# Nanobody substitutions against a DUF2470 domain-containing protein

Target, a DUF2470 domain-containing protein from Gammaproteobacteria: MAISQEHLAGIISHMNDDHEDALVLYAHAFVDRKDVTSAKLVDLDRDTITLELADGERLIVPVTAPIETAGDAHKVLVAMVKQGREKLAS

Starting nanobody binder, numbered sequentially rather than by an antibody scheme: EVQLVESGGGLVQAGESLRLSCAASGSDGIFDFMGWYRQPPGKQREGVAAIILTGIIKYAESVKGRFAISKANAKNTVYLQMNSLRPEDTAVYYCKVNEILRTYWGQGTQVTVSS

Structure prediction before any mutation:
């Protein structure tokens, strides 16, 4: 079902506190914005995540599988790191 | 299971240098992030320097030009060269690495810079 606002805030905080490297990777790998050196996660929904860049630009990144629950969010974000590594290595 | 061992801290006089090391074991050697944080007495932990897998290197403004981060991939080791140390650099320094969305922290090493 839907992710509660508390769970959503927790996911956003965790990614911003510990995993900016992953957010930058997503920008490089999935939307080809290799100019990005800093990003914050500001929102996610079933089909996308939204990053805010250092200059205030909002960047929409499509997720590679639907996010319906908090557990889905973790799984999809983990998978996207792995997929992004592979994409950038080729 | 990644384990981090930090070394190189100590007590030095202002203006001197120290080199911190953080050796990572228990991984296949690919880290998405390797970096250093510090926690000054009575303050919150703050970022100091980082290397991101995409090749990006970042420094806190207060250490630019004085500190240099580097890594030795063959040894899974990240280094922090700290030059021109000042009393305000006094802190416990922590190594952090990320492997996918898993974060690992070292136990910390004390750096004390006396005036």
């Amino acid at each position: 079902m839907a992710i509660s606002q508390e769970h959503l805030a927790g996911i956003i905080s965790h990614m911003n506190d510990d995993h900016e490297d992953a957010l930058v990777l997503y920008a490089h790998a999935f939307v080809d914005r290799k100019d990005v050196t800093s990003a914050k996660l500001v929102d996610l929904d079933r089909d996308t995540i939204t990053l805010e860049l250092a200059d205030g630009e909002r960047l929409i990144v499509p997720v590679t599988a639907p996010i319906e629950t908090a557990g889905d969010a973790h799984k999809v974000l983990v998978a996207m790191v792995k997929q992004g590594r592979e994409k950038l290595a080729s | 299971e990644v384990q981090l061992v930090e070394s190189g801290g100590g007590l030095v006089q202002a203006g001197e240098s120290l080199r911190l090391s953080c050796a990572a074991s228990g991984s296949d050697g690919i880290f998405d992030f390797m970096g250093w944080y510090r926690q000054p007495p009575g303050k919150q932990r703050e970022g100091v320097a980082a290397i991101i897998l995409t090749g990006i290197i970042k420094y806190a403004e207060s250490v630019k030009g004085r500190f240099a981060i580097s890594k030795a991939n063959a040894k899974n080791t990240v280094y922090l060269q700290m030059n021109s140390l000042r009393p305000e650099d006094t802190a416990v320094y922590y190594c952090k690495v990320n492997e996918i969305l898993r974060t690992y922290w070292g136990q910390g090493t004390q750096v004390t810079v006396s005036s």

All structures and binding effects were computed rather than measured, and only experiments could confirm them.

Trial 1. The substitution p.Phe33Ala removed a CDR1 ring that rested against target Asp21. For this variant, predicted binding was about the same as for the starting design, which was retained. Ala33 still touched Asp21, suggesting that the aromatic ring had added little beside this acidic residue.

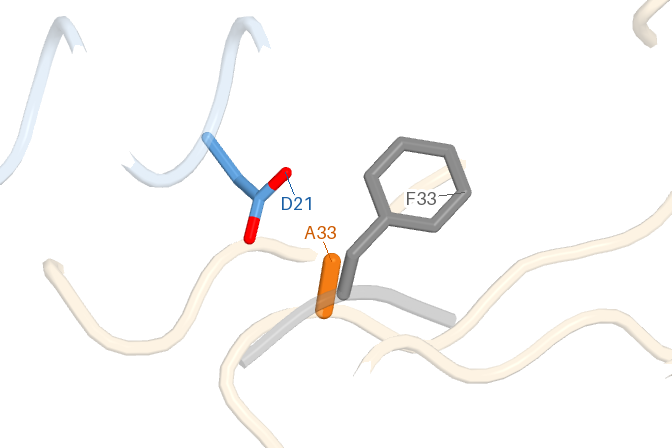
The p.Phe33Ala site with target Asp21, showing the old side chain in gray, the new one in orange and the target in blue. Dashes in these pictures mark polar contacts in a single prediction; some don't hold up in repeat predictions, and the text doesn't count them.

Trial 2. In CDR1, p.Ile30Thr replaced a residue whose backbone hydrogen-bonded to target Arg85. Computationally, this binder compared favorably with the starting design and became the best design so far. Thr30 kept the bond and also lay against Arg85, perhaps because a smaller, polar side chain suited that charged neighbor.

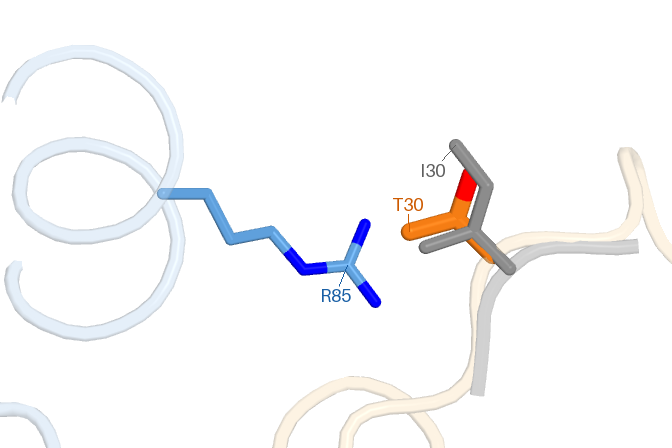
The p.Ile30Thr site with target Arg85.

Trial 3. This trial combined p.Phe33Ser, at the ring beside target Asp21, with p.Gly55Ser, at a CDR2 position lacking steady target contact. Following these substitutions, the binder was predicted to bind far more tightly, and both were carried forward. Ser33 hydrogen-bonded to Asp21 through its side chain and backbone, while Ser55 made no lasting contact. Binder Asp32 settled against Asp21 and binder Leu53 against target Val24 and Leu25, although binder Thr54 left target His28. A hydroxyl pairing with a carboxylate plausibly helped, but neither substitution was tried alone.

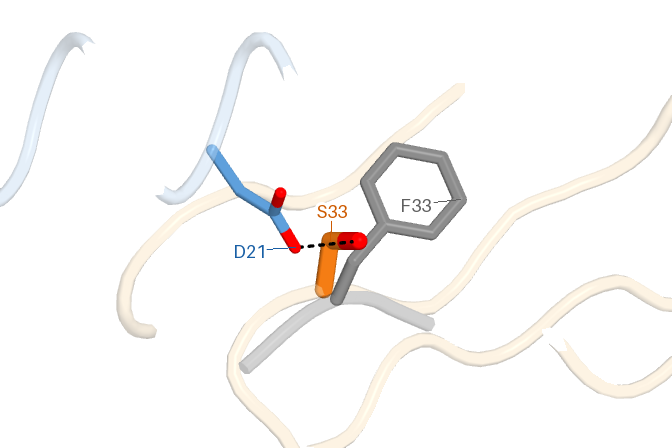
The p.Phe33Ser site with target Asp21.

Trial 4. In CDR1, p.Asp28Arg changed a residue with no stable target contact, and p.Ser33His replaced the serine bonded to target Asp21. The pair likely made a far looser binder than the best design so far and was dropped. Arg28 found no partner, and His33 touched Asp21 without hydrogen bonding. Losing those bonds was the probable cause, although the charge reversal could have contributed.

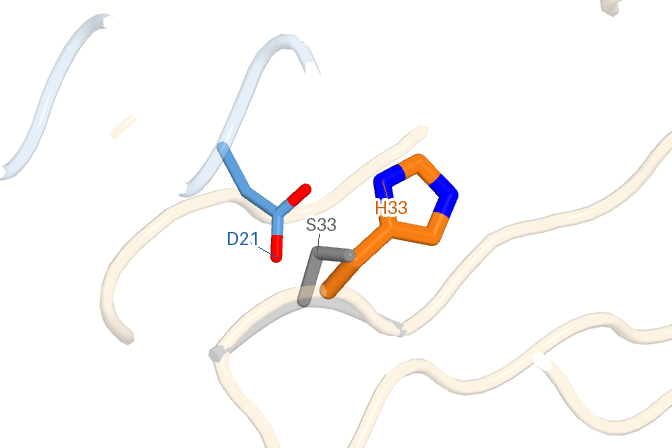
The p.Ser33His site with target Asp21.

Trial 5. In CDR3, p.Asn98Gln lengthened a residue that hydrogen-bonded to the target's Asp18 backbone and to Asp21, against which it also packed. Predicted binding for this variant was far worse, so Asn98 stayed. The binder could not be placed reliably on the target. The extra methylene may have pushed the amide out of register with its partners.

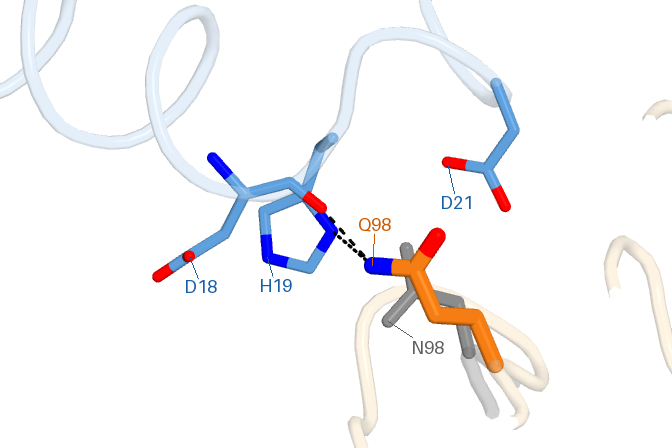
The p.Asn98Gln site with target Asp18, His19 and Asp21.

Trial 6. Here p.Leu53Thr altered the CDR2 contact with target Val24 and Leu25, while p.Asn98Ser shortened the partner of target Asp18 and Asp21. Computationally, this binder compared very unfavorably with the best design so far and was set aside. No dependable model of the complex emerged. Serine may have been too short to replace the asparagine's bonds, but the effects of the two substitutions could not be separated.

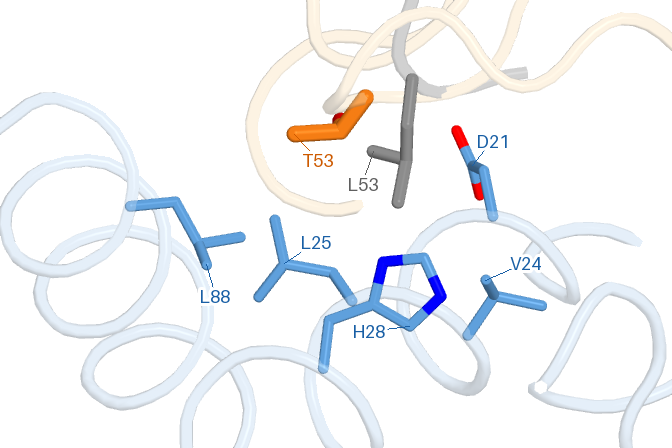
The p.Leu53Thr site with target Asp21, Val24, Leu25 and His28.

Trial 7. In CDR2, p.Ile52Arg replaced a residue lying against target Asp21, and p.Leu53Phe one against target Val24 and Leu25. Following these substitutions, the binder was expected to bind far less tightly, and neither was kept. Its position on the target was uncertain. Although arginine can pair with aspartate, the larger adjacent side chains may have crowded the target helix.

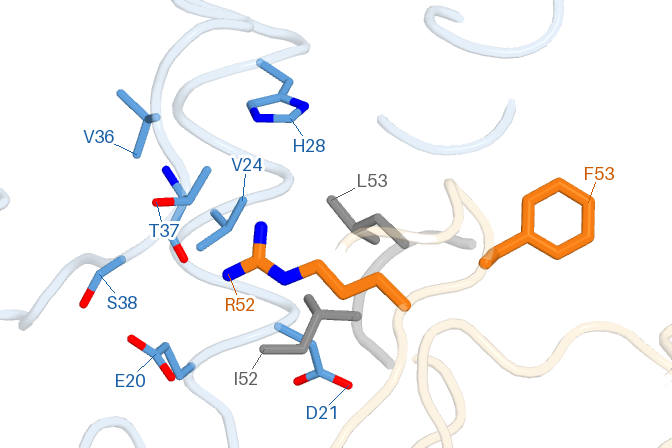
The p.Ile52Arg and p.Leu53Phe variant laid onto the earlier pose, with target residues including Glu20, Asp21, Val24 and His28.

Trial 8. The substitution p.Ile100Asp put a carboxylate where CDR3 packed against target Val81, Lys82 and Arg85. It likely made the binder far looser, and Ile100 was retained. The new contacts could not be established. Despite the nearby positive charges, this site seemed to prefer a hydrophobic group, which could cover the valine and the aliphatic stems of the basic residues.

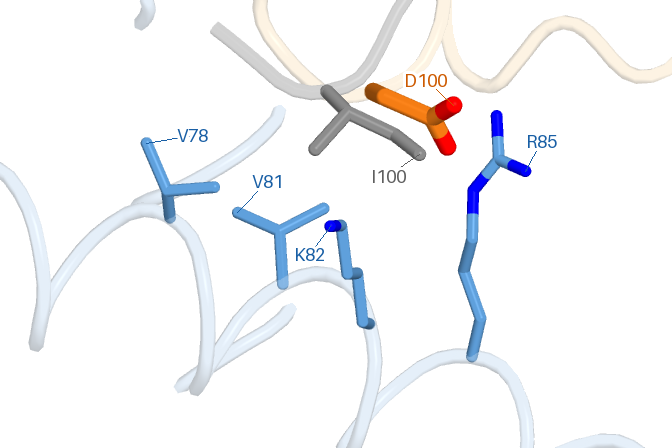
The p.Ile100Asp variant laid onto the earlier pose, with target Val78, Val81, Lys82 and Arg85.

Trial 9. This trial paired p.Asp32Asn with p.Glu99Trp. Binder Asp32 formed a salt bridge with target Arg85 but lay against the like-charged target Asp21, and Glu99 in CDR3 only grazed Arg85. For this variant, modelled binding was worse, and the pair was dropped. Asn32 still touched Asp21 and hydrogen-bonded to Arg85, while Trp99 leaned on Arg85. Losing the salt bridge may have outweighed the relief of repulsion, though the bulky tryptophan could also have been responsible.

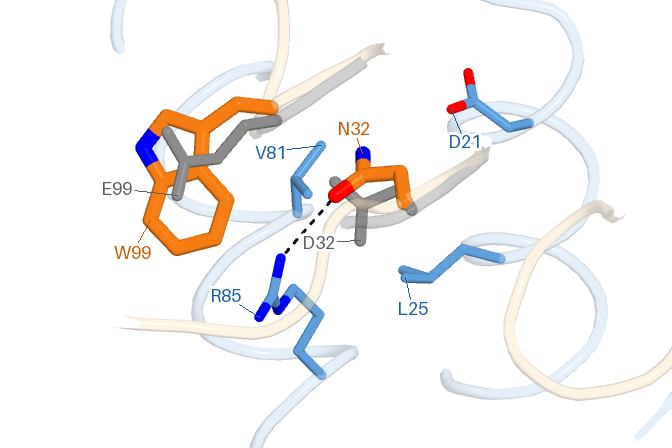
The p.Asp32Asn and p.Glu99Trp sites with target Asp21, Leu25, Val81 and Arg85.

Trial 10. The substitution p.Leu53Gly removed the side chain resting on target Val24 and Leu25. Computationally, this binder bound much less favorably than the best design so far and was not adopted. Gly53 made no steady contact, and target Asp21 lost its packing with binder Asp32 and its bond to the Ser33 backbone. In this background, those losses apparently outweighed new packing between binder Lys58 and target Thr37.

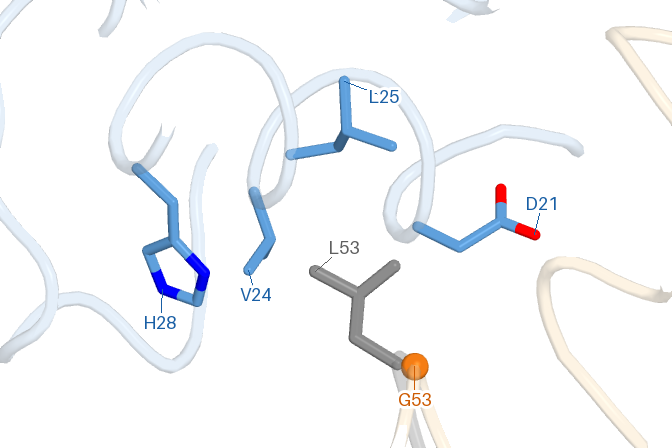
The p.Leu53Gly site with target Asp21, Val24, Leu25 and His28.

Trial 11. Here p.Leu53Gly, at the contact with target Val24 and Leu25, came with p.Glu99Leu, at a residue that brushed target Arg85. Following both substitutions, the binder was predicted to bind more tightly and became the best design so far. Gly53 again lacked steady contact, Leu99 only skimmed Arg85, and binder Asp32 shifted its packing from target Asp21 to Arg85. Comparison with trial 10 pointed to Leu99 as the helpful change alongside Gly53, although its own contacts did not explain why. Removing Glu99 may have let Arg85 engage Asp32 more fully.

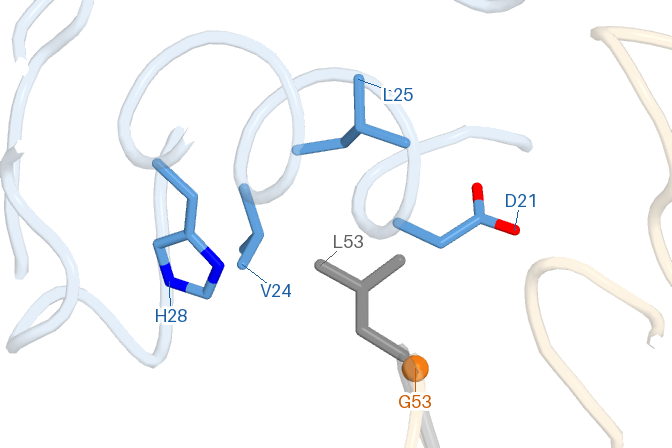
The p.Leu53Gly site in the paired variant, with target Asp21, Val24, Leu25 and His28.

Trial 12. In CDR3, p.Arg102Glu reversed the charge of a residue in marginal contact with target His19. This likely made the binder far looser, so Arg102 stayed. No reliable binding arrangement was found, and so light a contact hardly explained the loss. Repulsion from the target's acidic Asp18, Glu20 and Asp21 was one possibility.

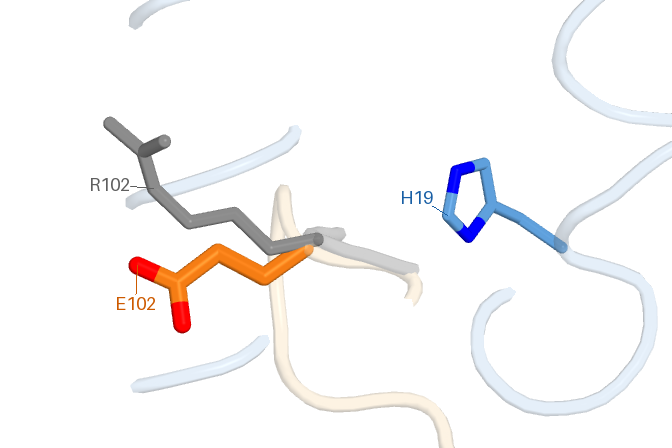
The p.Arg102Glu variant laid onto the earlier pose, with target His19.

Trial 13. This trial joined p.Phe31Ala, at a CDR1 residue just reaching target Arg85, to p.Ile100Asp, at the contact with target Val81, Lys82 and Arg85. Predicted binding for the variant was far worse, and it was discarded. Ala31 had no steady contact, while Asp100 touched Lys82 and formed a salt bridge with Arg85. However, Arg85 lost its bond to the binder's Thr30 backbone and its packing with Asp32. The new charge pair may have come at the expense of these contacts and the packing on Val81, though Ala31 could have contributed.

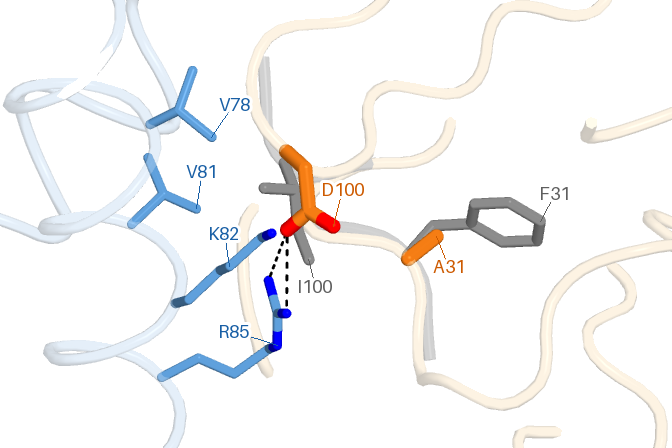
The p.Phe31Ala and p.Ile100Asp sites with target Val78, Val81, Lys82 and Arg85.

Trial 14. The substitutions p.Thr30Asp and p.Asp32Tyr changed CDR1 partners of target Arg85, which Thr30 held through its backbone and Asp32 through packing and a salt bridge. Computationally, this binder compared very unfavorably with the best design so far and was not kept. Its contacts could not be assigned with confidence. Tyrosine could not supply a salt bridge, and an acid at position 30 apparently did not compensate, but neither change was isolated.

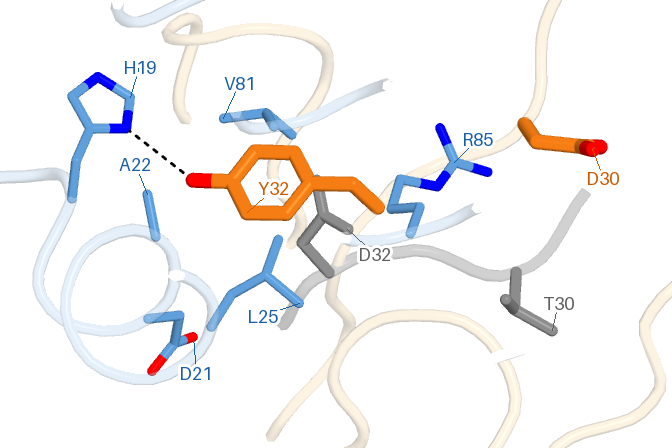
The p.Thr30Asp and p.Asp32Tyr sites with target residues including Asp21, Val81 and Arg85.

Trial 15. Here p.Phe31Ala and p.Arg102Glu replaced residues that lightly touched target Arg85 and His19, respectively. Following these substitutions, the binder was expected to bind far less tightly, and both were dropped. The complex could not be modelled reliably. Glu102 alone had sufficed for a large loss in trial 12, so the effect of Ala31 remained unknown.

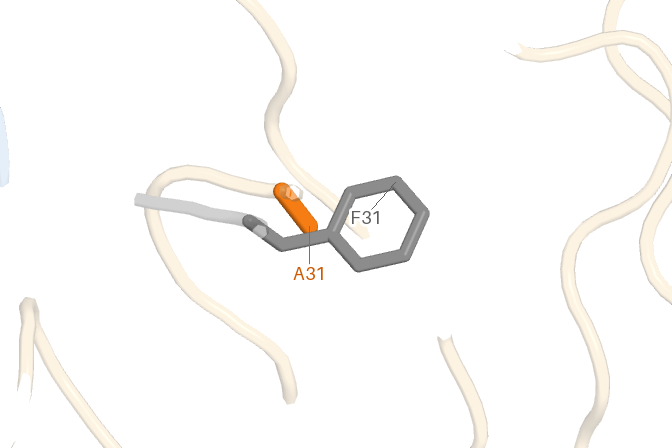
The p.Phe31Ala site, with no target residue near enough to be drawn.

Trial 16. In CDR2, p.Ile56Leu changed the branching of a side chain lying against target Thr37. It likely made the binder looser than the best design so far, and Ile56 was retained. Leu56 still touched Thr37, but binder Ile100 lost its packing on target Val81. The altered shape may have tilted the binder enough to affect CDR3.

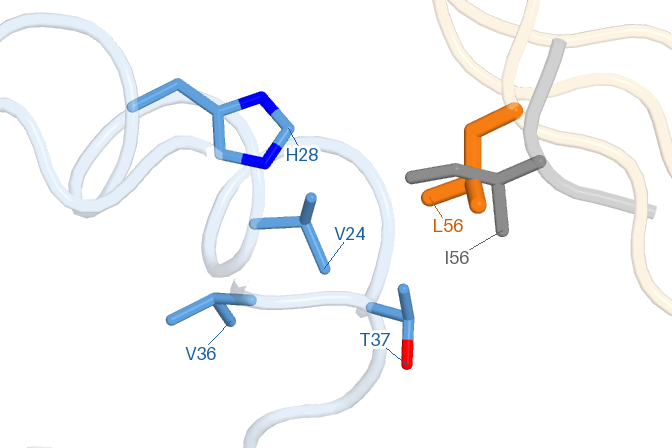
The p.Ile56Leu site with target Val24, His28, Val36 and Thr37.

Trial 17. The substitution p.Ile100Asp was made alone in the binder carrying Gly53 and Leu99, where Ile100 still lay against target Val81, Lys82 and Arg85. For this variant, predicted binding was far worse, and it was not adopted. Asp100 only grazed target His74, Val78 and Lys82. Binder Asp32 no longer sat near the like-charged target Asp21, but its packing on Arg85 and the Thr30 backbone bond were lost. The isoleucine thus seemed to help hold CDR1 in place as well.

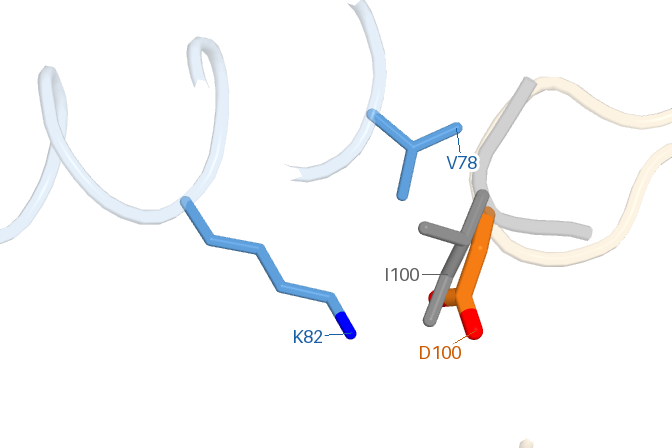
The p.Ile100Asp site with the old binder laid onto the new pose, beside target Val78 and Lys82.

The best design overall came from trial 11 and carried p.Ile30Thr, p.Phe33Ser, p.Leu53Gly, p.Gly55Ser and p.Glu99Leu. Its interface was modelled with confidence, and it was predicted to bind far better than the starting design.

Final sequence: EVQLVESGGGLVQAGESLRLSCAASGSDGTFDSMGWYRQPPGKQREGVAAIIGTSIIKYAESVKGRFAISKANAKNTVYLQMNSLRPEDTAVYYCKVNLILRTYWGQGTQVTVSS

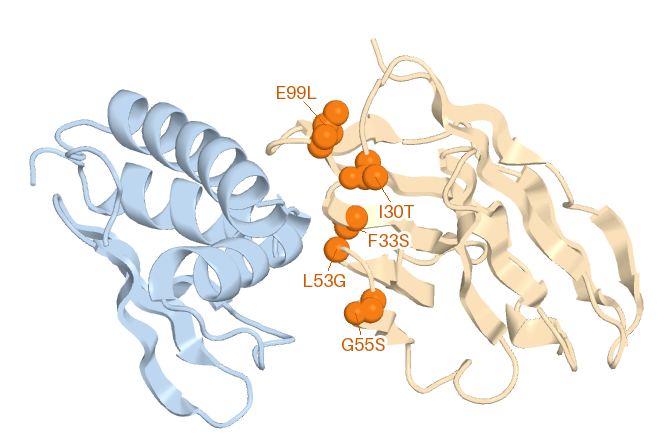
The whole final complex, with the target in pale blue, the binder in pale orange and side chains that differ from the start as orange spheres.

At the target's acidic stretch from Asp18 to Asp21, the predictions favored compact hydrogen-bond donors, namely binder Ser33 and Asn98. Basic residues accompanied them: Lys58 paired with target Glu20, Lys96 bonded to the Asp18 backbone, and Arg102 lay nearby. At target Arg85, they favored Thr30 and an acidic Asp32, with a nonpolar Leu99 when position 53 was glycine.

The favored hydrophobic contacts were binder Ile100 on the target helix around Val81, Ile56 on target Thr37, and Ile52 beside Asp21. Binder Leu101 sat among target Met15, His19, Leu77, Val78 and Val81, although it and the two lysines were never varied.

The predictions argued against aspartate at binder position 100, glutamate at 102, a longer amide at 98, leucine at 56, and glycine at 53 without Leu99. Less certainly, since the substitutions came in pairs, they also disfavored histidine at 33, larger side chains at 52 and 53, and loss of the acid at 32.